# Fitting an antibody to a STAS/SEC14 domain protein

A methionine on a loop of the target, a STAS/SEC14 domain-containing protein from Bacteroidota, lay where the heavy and light chains of an antibody Fv met. Around it were acidic side chains on strands and a partly hydrophobic stretch of helix. All structures and binding outcomes described here were computed, and none was measured.

Target sequence: MDRYKILWKNEHIGRLTKIIPDMSYLEGTWEPNSTDLAQKFTDLISNFDTKSVMLNPIKGIRAILEDQNSYQTHISVISLGVNNELLVKKIIEESAIEWLLKNVPEE

Starting antibody: VH: QVQLQQSDAELVKPGASVKISCKASGYSLNPYPIHWAKQKPEQGLEWIGYIITLIGITKYNEKFKGKATLTADKSSSTAYMQLNSLTSEDSAVYFCKRARANHWGQGTTLTVSS VL: DIQMTQSPASLSVSVGETVTITCRASENDAFRLAWYQQKQGKSPQLLVYAASNLFDGVPSRFSGSGSGTQYSLKINSLQSEDFGSYYCQHSSDDYSTFGGGTRLEIK

This is the structural model for those sequences.
């Protein structure tokens, strides 16, 4: 069974297991690491407005999903439900990625 | 466990409309997409479309635009599919489902007959 | 637009045999490919997601594989409860399509 790593702030903070994809959405069981950063992420995703994020995912809590072959997918967290059921949305639209690049301040 | 209960079989006349329901029990339909599919006897499955009940966003198979209308009632955790201008080609079993495999509804048989 | 070609359309086999069902997709995306079983008069049930991941509770005699545009569902040592219809499904963000189905019958 495949397991996916979740990376946040360039660190591995936990895994998604039992992943069930549905179009651009993914559902899985959230298994956080025991680090302080993983706990901070878990607290953050437990307490936000799901409706706002579904309407504008690129402004939500974003992370990287990494598979066994190190392929990375940009995701936005949609909800954390009962029994640690995590719902995320893949951010694969080219226009969404272009918006992010245009709105990052240049140094 | 299973949580999608569909409305009962319908026998209707050509030209009528019908509204099939899909109710979640024990769980909210938000934020999950609810998909609908059509299966004629001894034939395969056709995807109709989905609705995301929390925000009302829908996507349709182009073949079913104008035939099917997907709606939802958040307060009752119920998704609906209305089928308009019914003909005998609409006679089929219709399923709703969530992403998880064991979250298919039991199916609703529609018979369009004179 | 996803085109799905599933074969064979039907197959007569005996209990204990090994069966392979194939599905050709017009897009190279194993992540979005699933396999379902449907027994007569019942709703479809998920067997395999993301081309090769076995859904919880599915017997290990089932397996999915494939890469590129070719995918297979294999049933080792067929059991009497395995007879019925099988479907592949590909789902993109905007569209979903099922293969034409394979009816698996007792020889």
């Amino acid at each position: 069974m495949d397991r996916y790593k979740i990376l946040w702030k360039n660190e591995h903070i936990g895994r998604l297991t039992k992943i069930i994809p549905d179009m651009s959405y993914l559902e899985g069981t959230w298994e956080p690491n025991s680090t302080d950063l993983a706990q901070k992420f878990t607290d953050l995703i437990s307490n936000f407005d799901t409706k706002s994020v579904m309407l504008n995912p690129i402004k939500g809590i974003r992370a990287i999903l990494e598979d066994q072959n190190s392929y990375q997918t940009h995701i936005s967290v949609i909800s954390l439900g009962v029994n640690n059921e995590l719902l995320v949305k893949k951010i694969i639209e080219e226009s969404a990625i272009e918006w992010l690049l245009k709105n990052v301040p240049e140094e | 466990q299973v949580q999608l209960q569909q409305s009962d079989a319908e026998l209707v006349k050509p030209g009528a409309s019908v509204k099939i329901s899909c109710k979640a029990s024990g769980y909210s339909l938000n934020p999950y997409p609810i998909h609908w599919a059509k299966q004629k006897p001894e034939q395969g499955l056709e995807w109709i479309g989905y609705i995301i009940t929390l925000i009302g966003i829908t996507k349709y198979n182009e073949k079913f635009k104008g035939k099917a209308t997907l709606t939802a009632d958040k307060s009752s955790s119920t998704a609906y599919m209305q089928l308009n201008s019914l003909t005998s080609e609409d006679s089929a079993v219709y399923f709703c489902k969530r992403a998880r495999a064991n979250h298919w509804g039991q199916g609703t048989t529609l018979t369009v007959s004179s | 637009d996803i085109q799905m070609t599933q074969s064979p359309a039907s197959l007569s086999v005996s209990v204990g045999e090994t069966v392979t069902i194939t599905c050709r997709a017009s897009e190279n995306d194993a992540f979005r490919l699933a396999w379902y079983q449907q027994k007569q008069g019942k709703s479809p049930q998920l067997l395999v997601y993301a081309a090769s991941n076995l859904f919880d509770g599915v017997p290990s005699r089932f397996s999915g594989s494939g890469s590129g545009t070719q995918y297979s569902l294999k049933i080792n040592s067929l059991q009497s409860e395995d007879f019925g219809s099988y479907y592949c499904q590909h789902s993109s963000d905007d569209y979903s399509t099922f293969g034409g189905g394979t009816r698996l019958e007792i020889k």

Numbering runs sequentially along each chain and follows no antibody convention. Antibody residues are marked heavy or light, and all others, including that methionine, Met23, belong to the target. Each mutant was made from, and compared with, the best design so far, called the incumbent.

## 1. Light position 91

Changing light serine 91 to threonine, in CDR-L3, was predicted to strengthen binding to the target. Both side chains rested against Met23, and threonine's extra methyl group may have fitted the methionine more snugly. Elsewhere, light Asp93 gained a salt bridge to target Lys90, while light Phe31 lost contact with that lysine. The mutant became the incumbent.

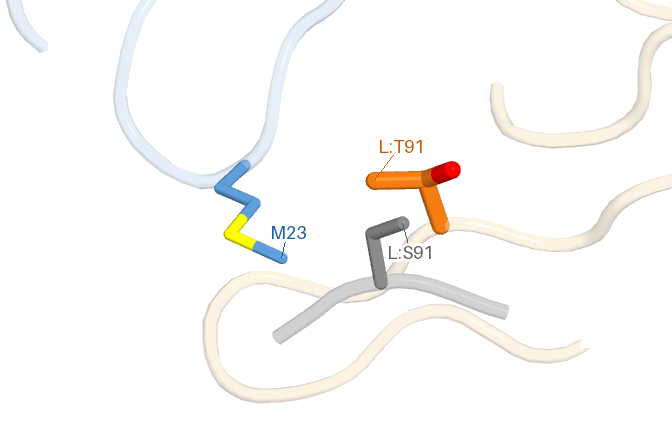
Light serine 91 to threonine beside Met23, with the old side chain in gray, the new one in orange and the target in blue. In every panel, a dashed line is a polar contact in that particular model; only those that persist from model to model count as bonds in the text.

## 2. Light position 92

For light serine 92 to isoleucine, also in CDR-L3, predicted affinity was lower than the incumbent's. Like serine, isoleucine only grazed Met23, so its hydrophobic bulk found little to cover. Light Arg32 gained a hydrogen bond to the Met23 backbone, but the salt bridge from light Asp93 to target Lys90 disappeared, which may have cost more. Serine stayed.

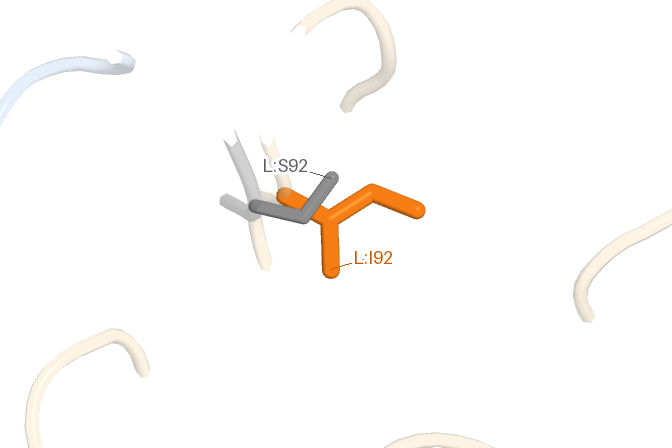
Light serine 92 to isoleucine, with no target residue near enough to be drawn.

## 3. Light position 31

Light phenylalanine 31 to arginine, in CDR-L1, was computed to be highly unfavorable. The phenyl ring had nestled among target Tyr4, Ile19, Pro21 and Leu26. The mutant could not be placed reliably on the target, so its contacts were unknown, but a charged group probably suited this hydrophobic patch poorly. It was discarded.

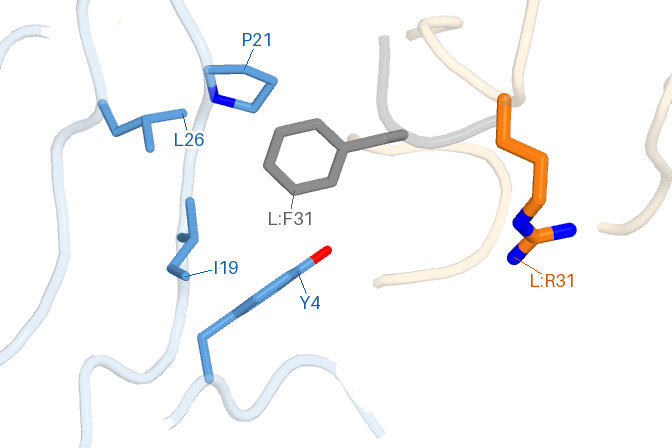
Light phenylalanine 31 to arginine, overlaid on the earlier design's pose, with target Tyr4, Ile19, Pro21 and Leu26.

## 4. Heavy position 57

After a swap of heavy isoleucine 57 to glutamate, in CDR-H2, the antibody ended up a stronger predicted binder. Isoleucine had made no lasting target contact, glutamate only brushed Tyr25, and light Asp93 lost its contact with target Ile92. These contacts did not explain the gain. The mutation was carried forward alongside light Thr91.

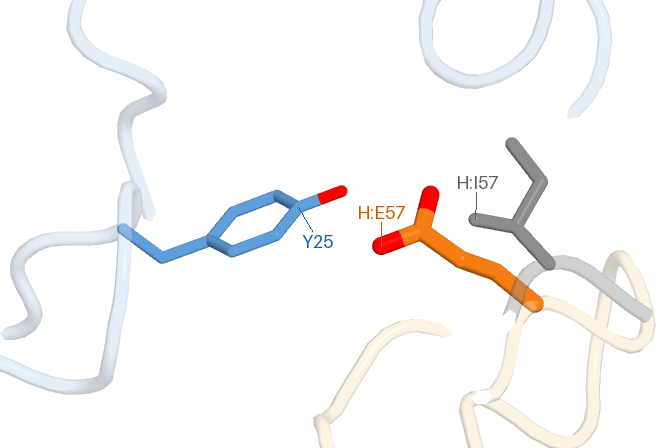
Heavy isoleucine 57 to glutamate, near target Tyr25.

## 5. Heavy position 33

Changing heavy proline 33 to asparagine, in CDR-H1, was predicted to weaken binding. Proline had leaned on Asp22, and asparagine kept that contact while adding a hydrogen bond. Other gains included a salt bridge from heavy Arg100 to target Glu27, although heavy Tyr32 left target Leu87. A polar group must shed water to bond at an interface, and here the bond may not have repaid that cost. The incumbent stood.

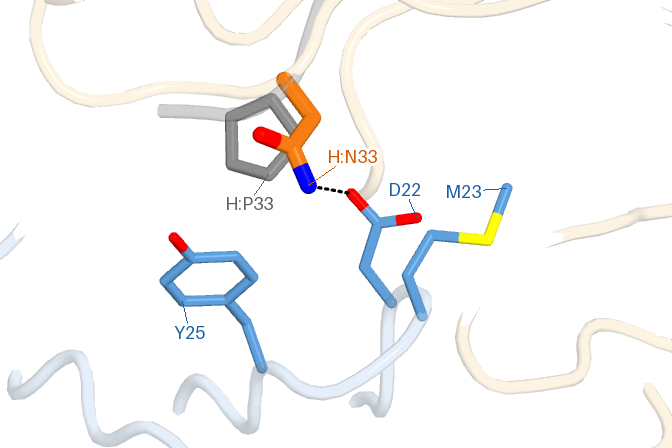
Heavy proline 33 to asparagine, with target Asp22, Met23 and Tyr25.

## 6. Light position 91

For light threonine 91 to leucine, computed affinity fell below the incumbent's. Leucine lay against Met23 just as threonine had, with no contact changes elsewhere. Since threonine had outdone both the smaller serine and the larger leucine, the position seemed to favor a compact, branched side chain, perhaps with its hydroxyl. Threonine was retained.

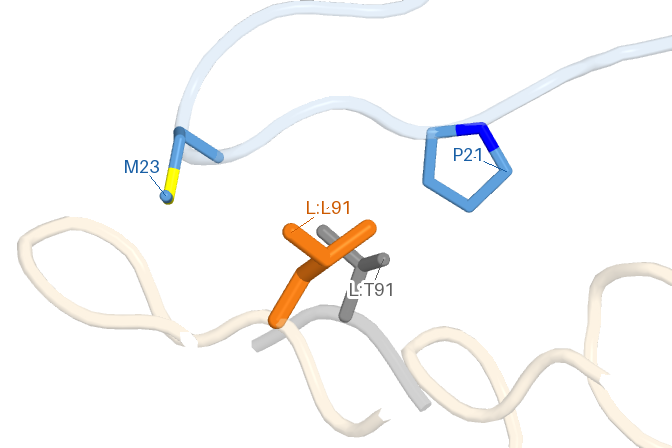
Light threonine 91 to leucine, with target Pro21 and Met23.

## 7. Heavy position 100

Heavy arginine 100 to tyrosine, in CDR-H3, was modelled as unfavorable for binding. Arginine had stretched across Glu27 and Gly28, hydrogen bonding to Thr29 and the backbone of Lys18. Tyrosine made neither bond and lay against Ile20, Glu27, Gly28 and Glu85. A bulky aromatic ring may have been an awkward neighbor for those glutamates. The mutation was dropped.

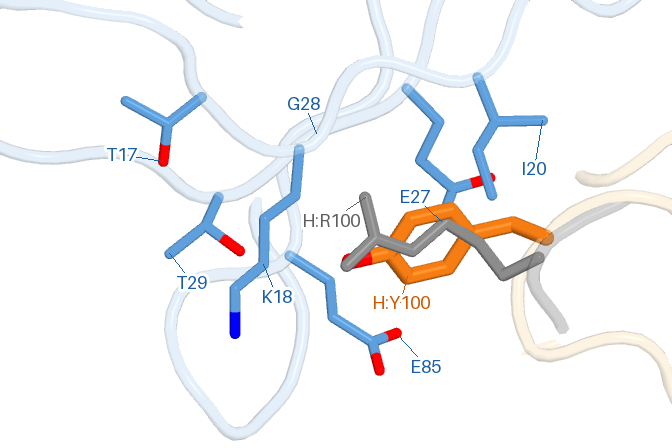
Heavy arginine 100 to tyrosine, among target residues including Lys18, Ile20, Glu27, Gly28, Thr29 and Glu85.

## 8. Heavy position 32

Swapping heavy tyrosine 32 to methionine, in CDR-H1, left a weaker predicted binder. Both residues contacted Glu27 and Leu87, and heavy Arg100 added a contact with target Ile20, so the contacts alone did not account for the loss. Possibly the rigid ring fitted this surface better than a flexible chain could. Tyrosine stayed.

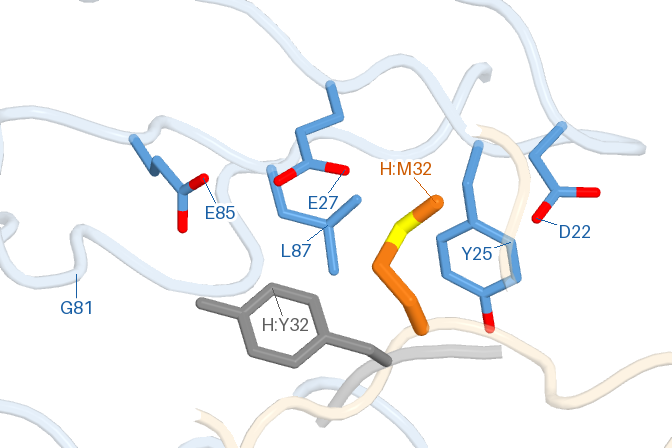
Heavy tyrosine 32 to methionine, with target residues including Glu27, Glu85 and Leu87.

## 9. Light position 96

Changing light serine 96 to phenylalanine, in CDR-L3, was predicted to leave binding about as it was. The ring settled against Met23, which serine had only skimmed. However, light Thr91 gave up its own packing there, instead touching target Pro21 and hydrogen bonding to the Met23 backbone. One contact with the methionine apparently substituted for another, and the incumbent remained.

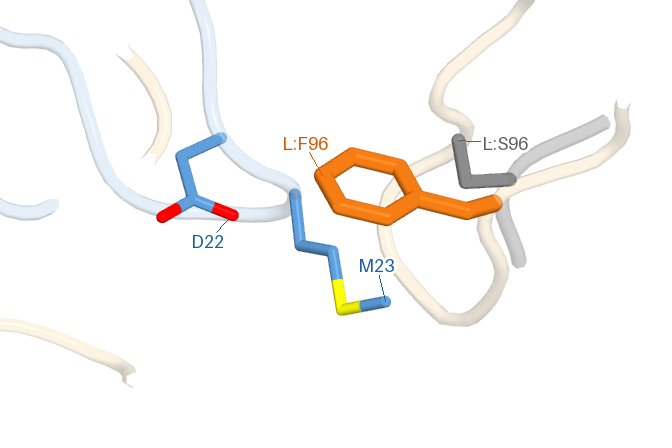
Light serine 96 to phenylalanine, with target Asp22 and Met23.

## 10. Heavy position 100

For heavy arginine 100 to proline, expected affinity was similar to the incumbent's. Arginine's hydrogen bonds to Lys18 and Thr29 vanished, while proline fitted against Ile20, Asp22, Glu27 and Leu87. Heavy Tyr32 exchanged packing for a hydrogen bond with target Glu27. The new contacts may have offset the losses, suggesting that a positive charge was dispensable here. Arginine was nevertheless kept.

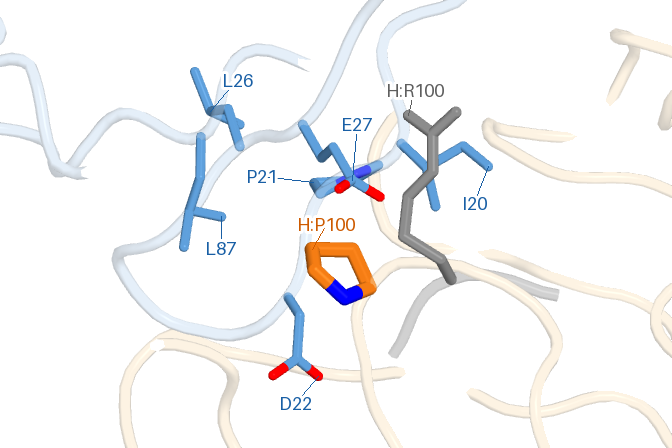
Heavy arginine 100 to proline, with the old binder overlaid on the new pose, near target residues including Ile20, Asp22, Glu27 and Leu87.

## 11. Heavy position 98

Heavy arginine 98 to tyrosine, in CDR-H3, was computed to be unfavorable. Arginine had formed salt bridges with Glu27 and Glu85, whereas tyrosine found no consistent partner on the target. Heavy Pro33 and heavy Ala99 also lost contact with target Asp22. The likeliest cause was the loss of charge pairing with the acidic strands, and the mutant was set aside.

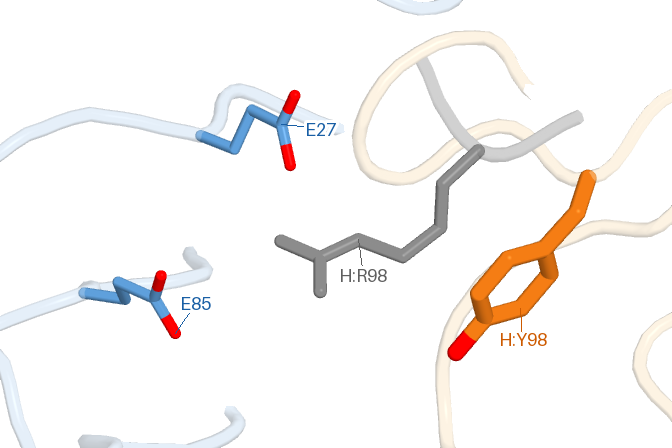
Heavy arginine 98 to tyrosine, with target Glu27 and Glu85.

## 12. Heavy position 52

With heavy isoleucine 52 changed to tryptophan, in CDR-H2, the antibody ended up a far weaker predicted binder. Tryptophan kept isoleucine's contacts with Tyr25 and Met54 and also reached Leu87, while heavy Pro33 came away from target Asp22. The large ring may have crowded a space that isoleucine already filled, though the contacts did not explain so steep a fall. Isoleucine stayed.

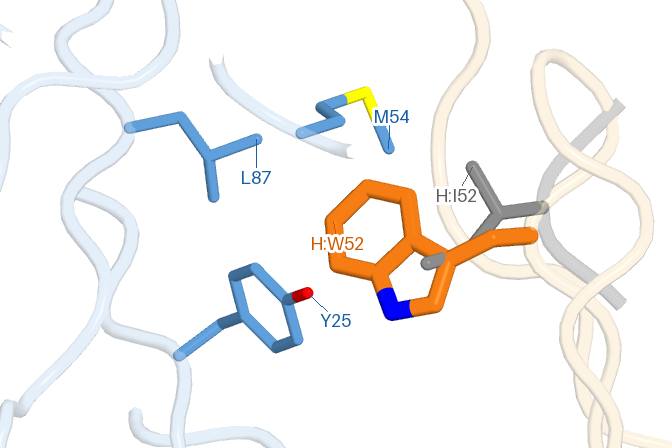
Heavy isoleucine 52 to tryptophan, with target Tyr25, Met54 and Leu87.

## 13. Light position 31

Changing light phenylalanine 31 to methionine left predicted binding essentially unchanged. Methionine held on to Tyr4 and Pro21 but not Ile19 or Leu26, and gains elsewhere included a hydrogen bond from light Asn53 to target Asp2. Set beside the arginine mutant, this suggested that hydrophobic character mattered more here than an aromatic ring. Phenylalanine was retained.

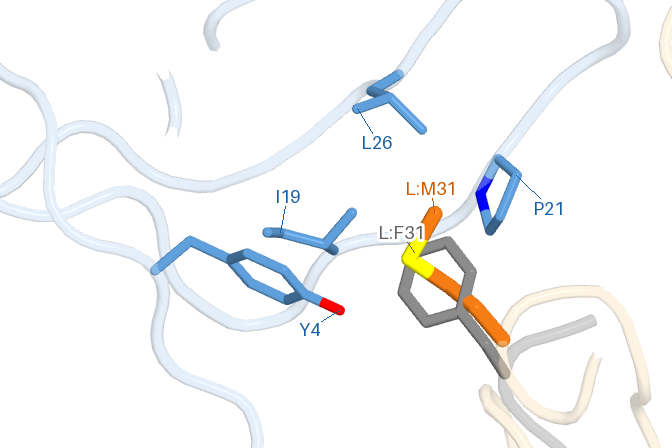
Light phenylalanine 31 to methionine, with target Tyr4, Ile19, Pro21 and Leu26.

## 14. Heavy positions 31 and 100

For heavy proline 31 to tryptophan together with heavy arginine 100 to threonine, predicted affinity was far lower than the incumbent's. In CDR-H1, tryptophan kept Met54 and Ser79, lost Leu87 and reached Thr50, which heavy Leu54 no longer touched. Threonine contacted Ile20 and hydrogen bonded to Glu27, without arginine's bonds to Lys18 and Thr29. Crowding near the helix was plausible, but neither mutation was tested alone, so the blame could not be assigned. Both were dropped.

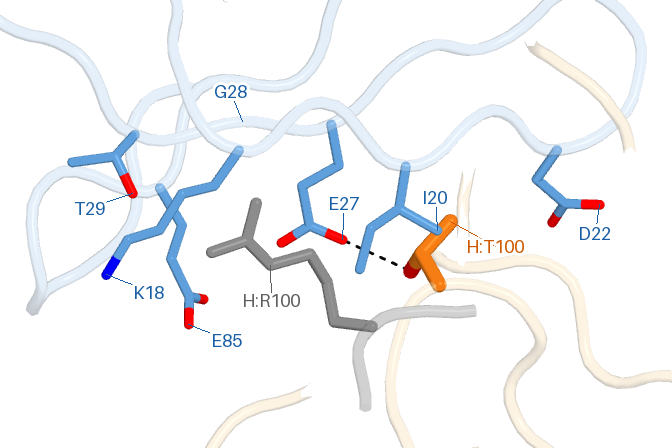
Heavy arginine 100 to threonine, with target residues including Lys18, Ile20, Glu27 and Thr29.

## 15. Heavy position 33

Heavy proline 33 to serine was modelled as unfavorable. Serine replaced proline's packing against Asp22 with a hydrogen bond. Heavy His35 lost its packing with that aspartate, heavy Tyr32 left target Leu87, and light Asp56 lost its salt bridge to target Lys18. As with asparagine, a polar side chain seemed a poor exchange for a nonpolar one. The incumbent stood.

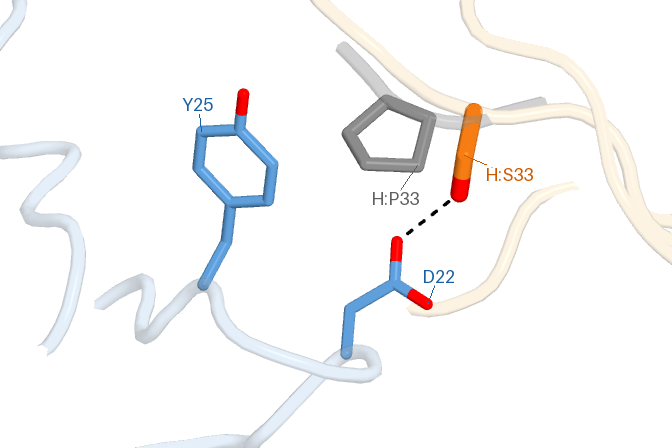
Heavy proline 33 to serine, with target Asp22 and Tyr25.

## 16. Heavy positions 33 and 34

Swapping heavy proline 33 to leucine and heavy isoleucine 34 to leucine produced a stronger predicted binder. Heavy Leu33 kept the contact with target Asp22 and extended to Met23 and Tyr25, while heavy position 34 had no stable target contact before or after. Heavy Tyr32 lost target Leu87 but gained a hydrogen bond to Glu85. Broader nonpolar contact may have helped, although the gain belonged to the pair. This mutant became the incumbent.

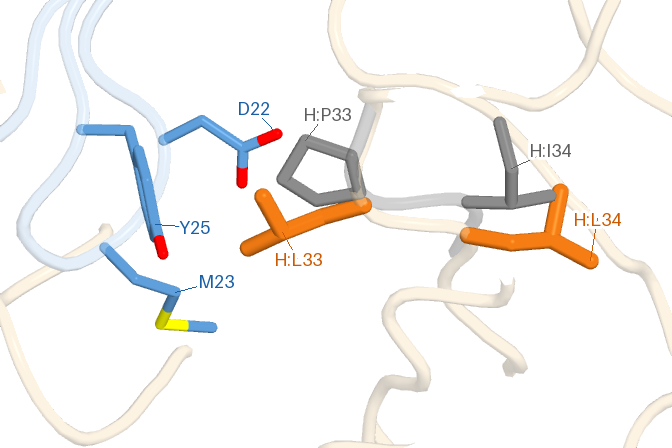
Heavy proline 33 to leucine and heavy isoleucine 34 to leucine, with target Asp22, Met23 and Tyr25.

## 17. Light position 95

Changing light tyrosine 95 to serine, in CDR-L3, was predicted to make little difference to binding. Both residues made only glancing contact with Met23, so the ring had probably contributed little. Heavy Ile55 picked up target Lys51, while light Phe31 lost target Tyr4. The mutation was not carried forward.

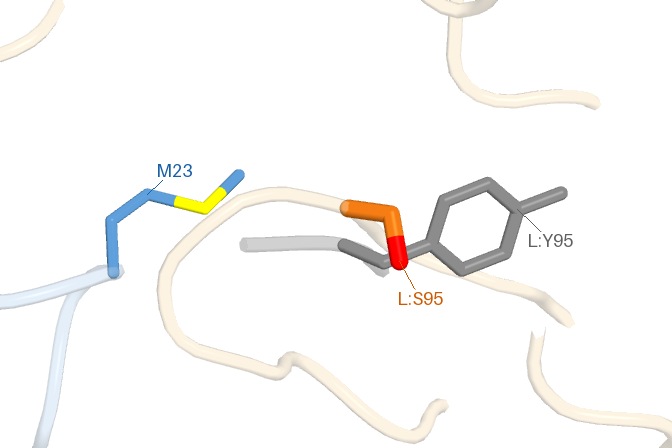
Light tyrosine 95 to serine, near target Met23.

## 18. Heavy position 101

For heavy alanine 101 to leucine, in CDR-H3, computed affinity roughly matched the incumbent's. Alanine had no persistent target contact, and leucine only just reached Glu85. The position seemed too peripheral for the added bulk to matter, and alanine stayed.

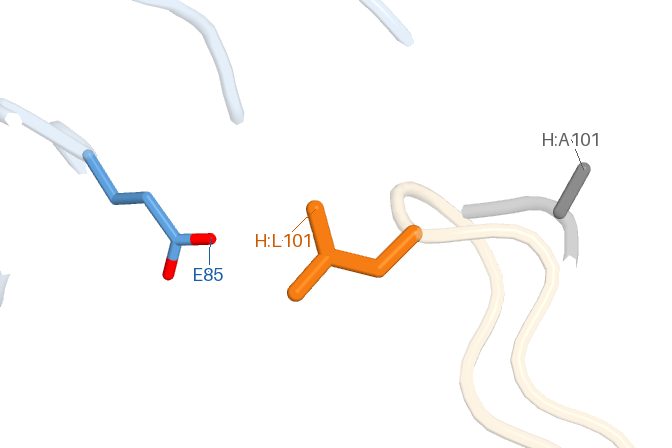
Heavy alanine 101 to leucine, with the old binder overlaid on the new pose, near target Glu85.

## The resulting design

The best design overall was mutant 16: VH: QVQLQQSDAELVKPGASVKISCKASGYSLNPYLLHWAKQKPEQGLEWIGYIITLIGETKYNEKFKGKATLTADKSSSTAYMQLNSLTSEDSAVYFCKRARANHWGQGTTLTVSS VL: DIQMTQSPASLSVSVGETVTITCRASENDAFRLAWYQQKQGKSPQLLVYAASNLFDGVPSRFSGSGSGTQYSLKINSLQSEDFGSYYCQHTSDDYSTFGGGTRLEIK

It carried light serine 91 to threonine, heavy isoleucine 57 to glutamate, heavy proline 33 to leucine and heavy isoleucine 34 to leucine. It was predicted to bind far better than the starting antibody, although confidence in its modelled interface was only moderate.

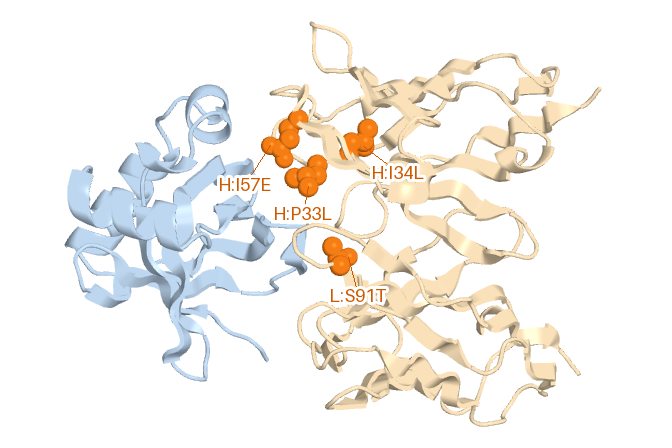
The whole final complex, with the target in pale blue, the antibody in pale orange and the side chains that differ from the start as orange spheres.

## What the target wanted from a binder

The predictions favored a close, largely nonpolar enclosure for target Met23, built from heavy Leu33, heavy His35, heavy Trp47, heavy Tyr50 and the compact light Thr91. They favored a hydrophobic side chain, phenylalanine or methionine, at light position 31 against target Tyr4 and Pro21. Against target Tyr25 and Met54, they preferred the modest aliphatic bulk of heavy Ile52.

At target Glu27 and Glu85, they favored a positive charge at heavy position 98 and tyrosine at heavy position 32, while heavy position 100 accepted either arginine or proline. Leucines at heavy positions 33 and 34 were favored as a pair, and glutamate at heavy position 57 for reasons that remained unclear.

The predictions argued against arginine on the hydrophobic patch and against small polar residues at heavy position 33, even when these made a hydrogen bond. They also disfavored tryptophan at heavy position 52, tyrosine at heavy positions 98 and 100, and larger aliphatic residues at light positions 91 and 92. On this surface, added contacts alone were a poor guide to predicted binding, and matching size and polarity to each patch appeared to matter more.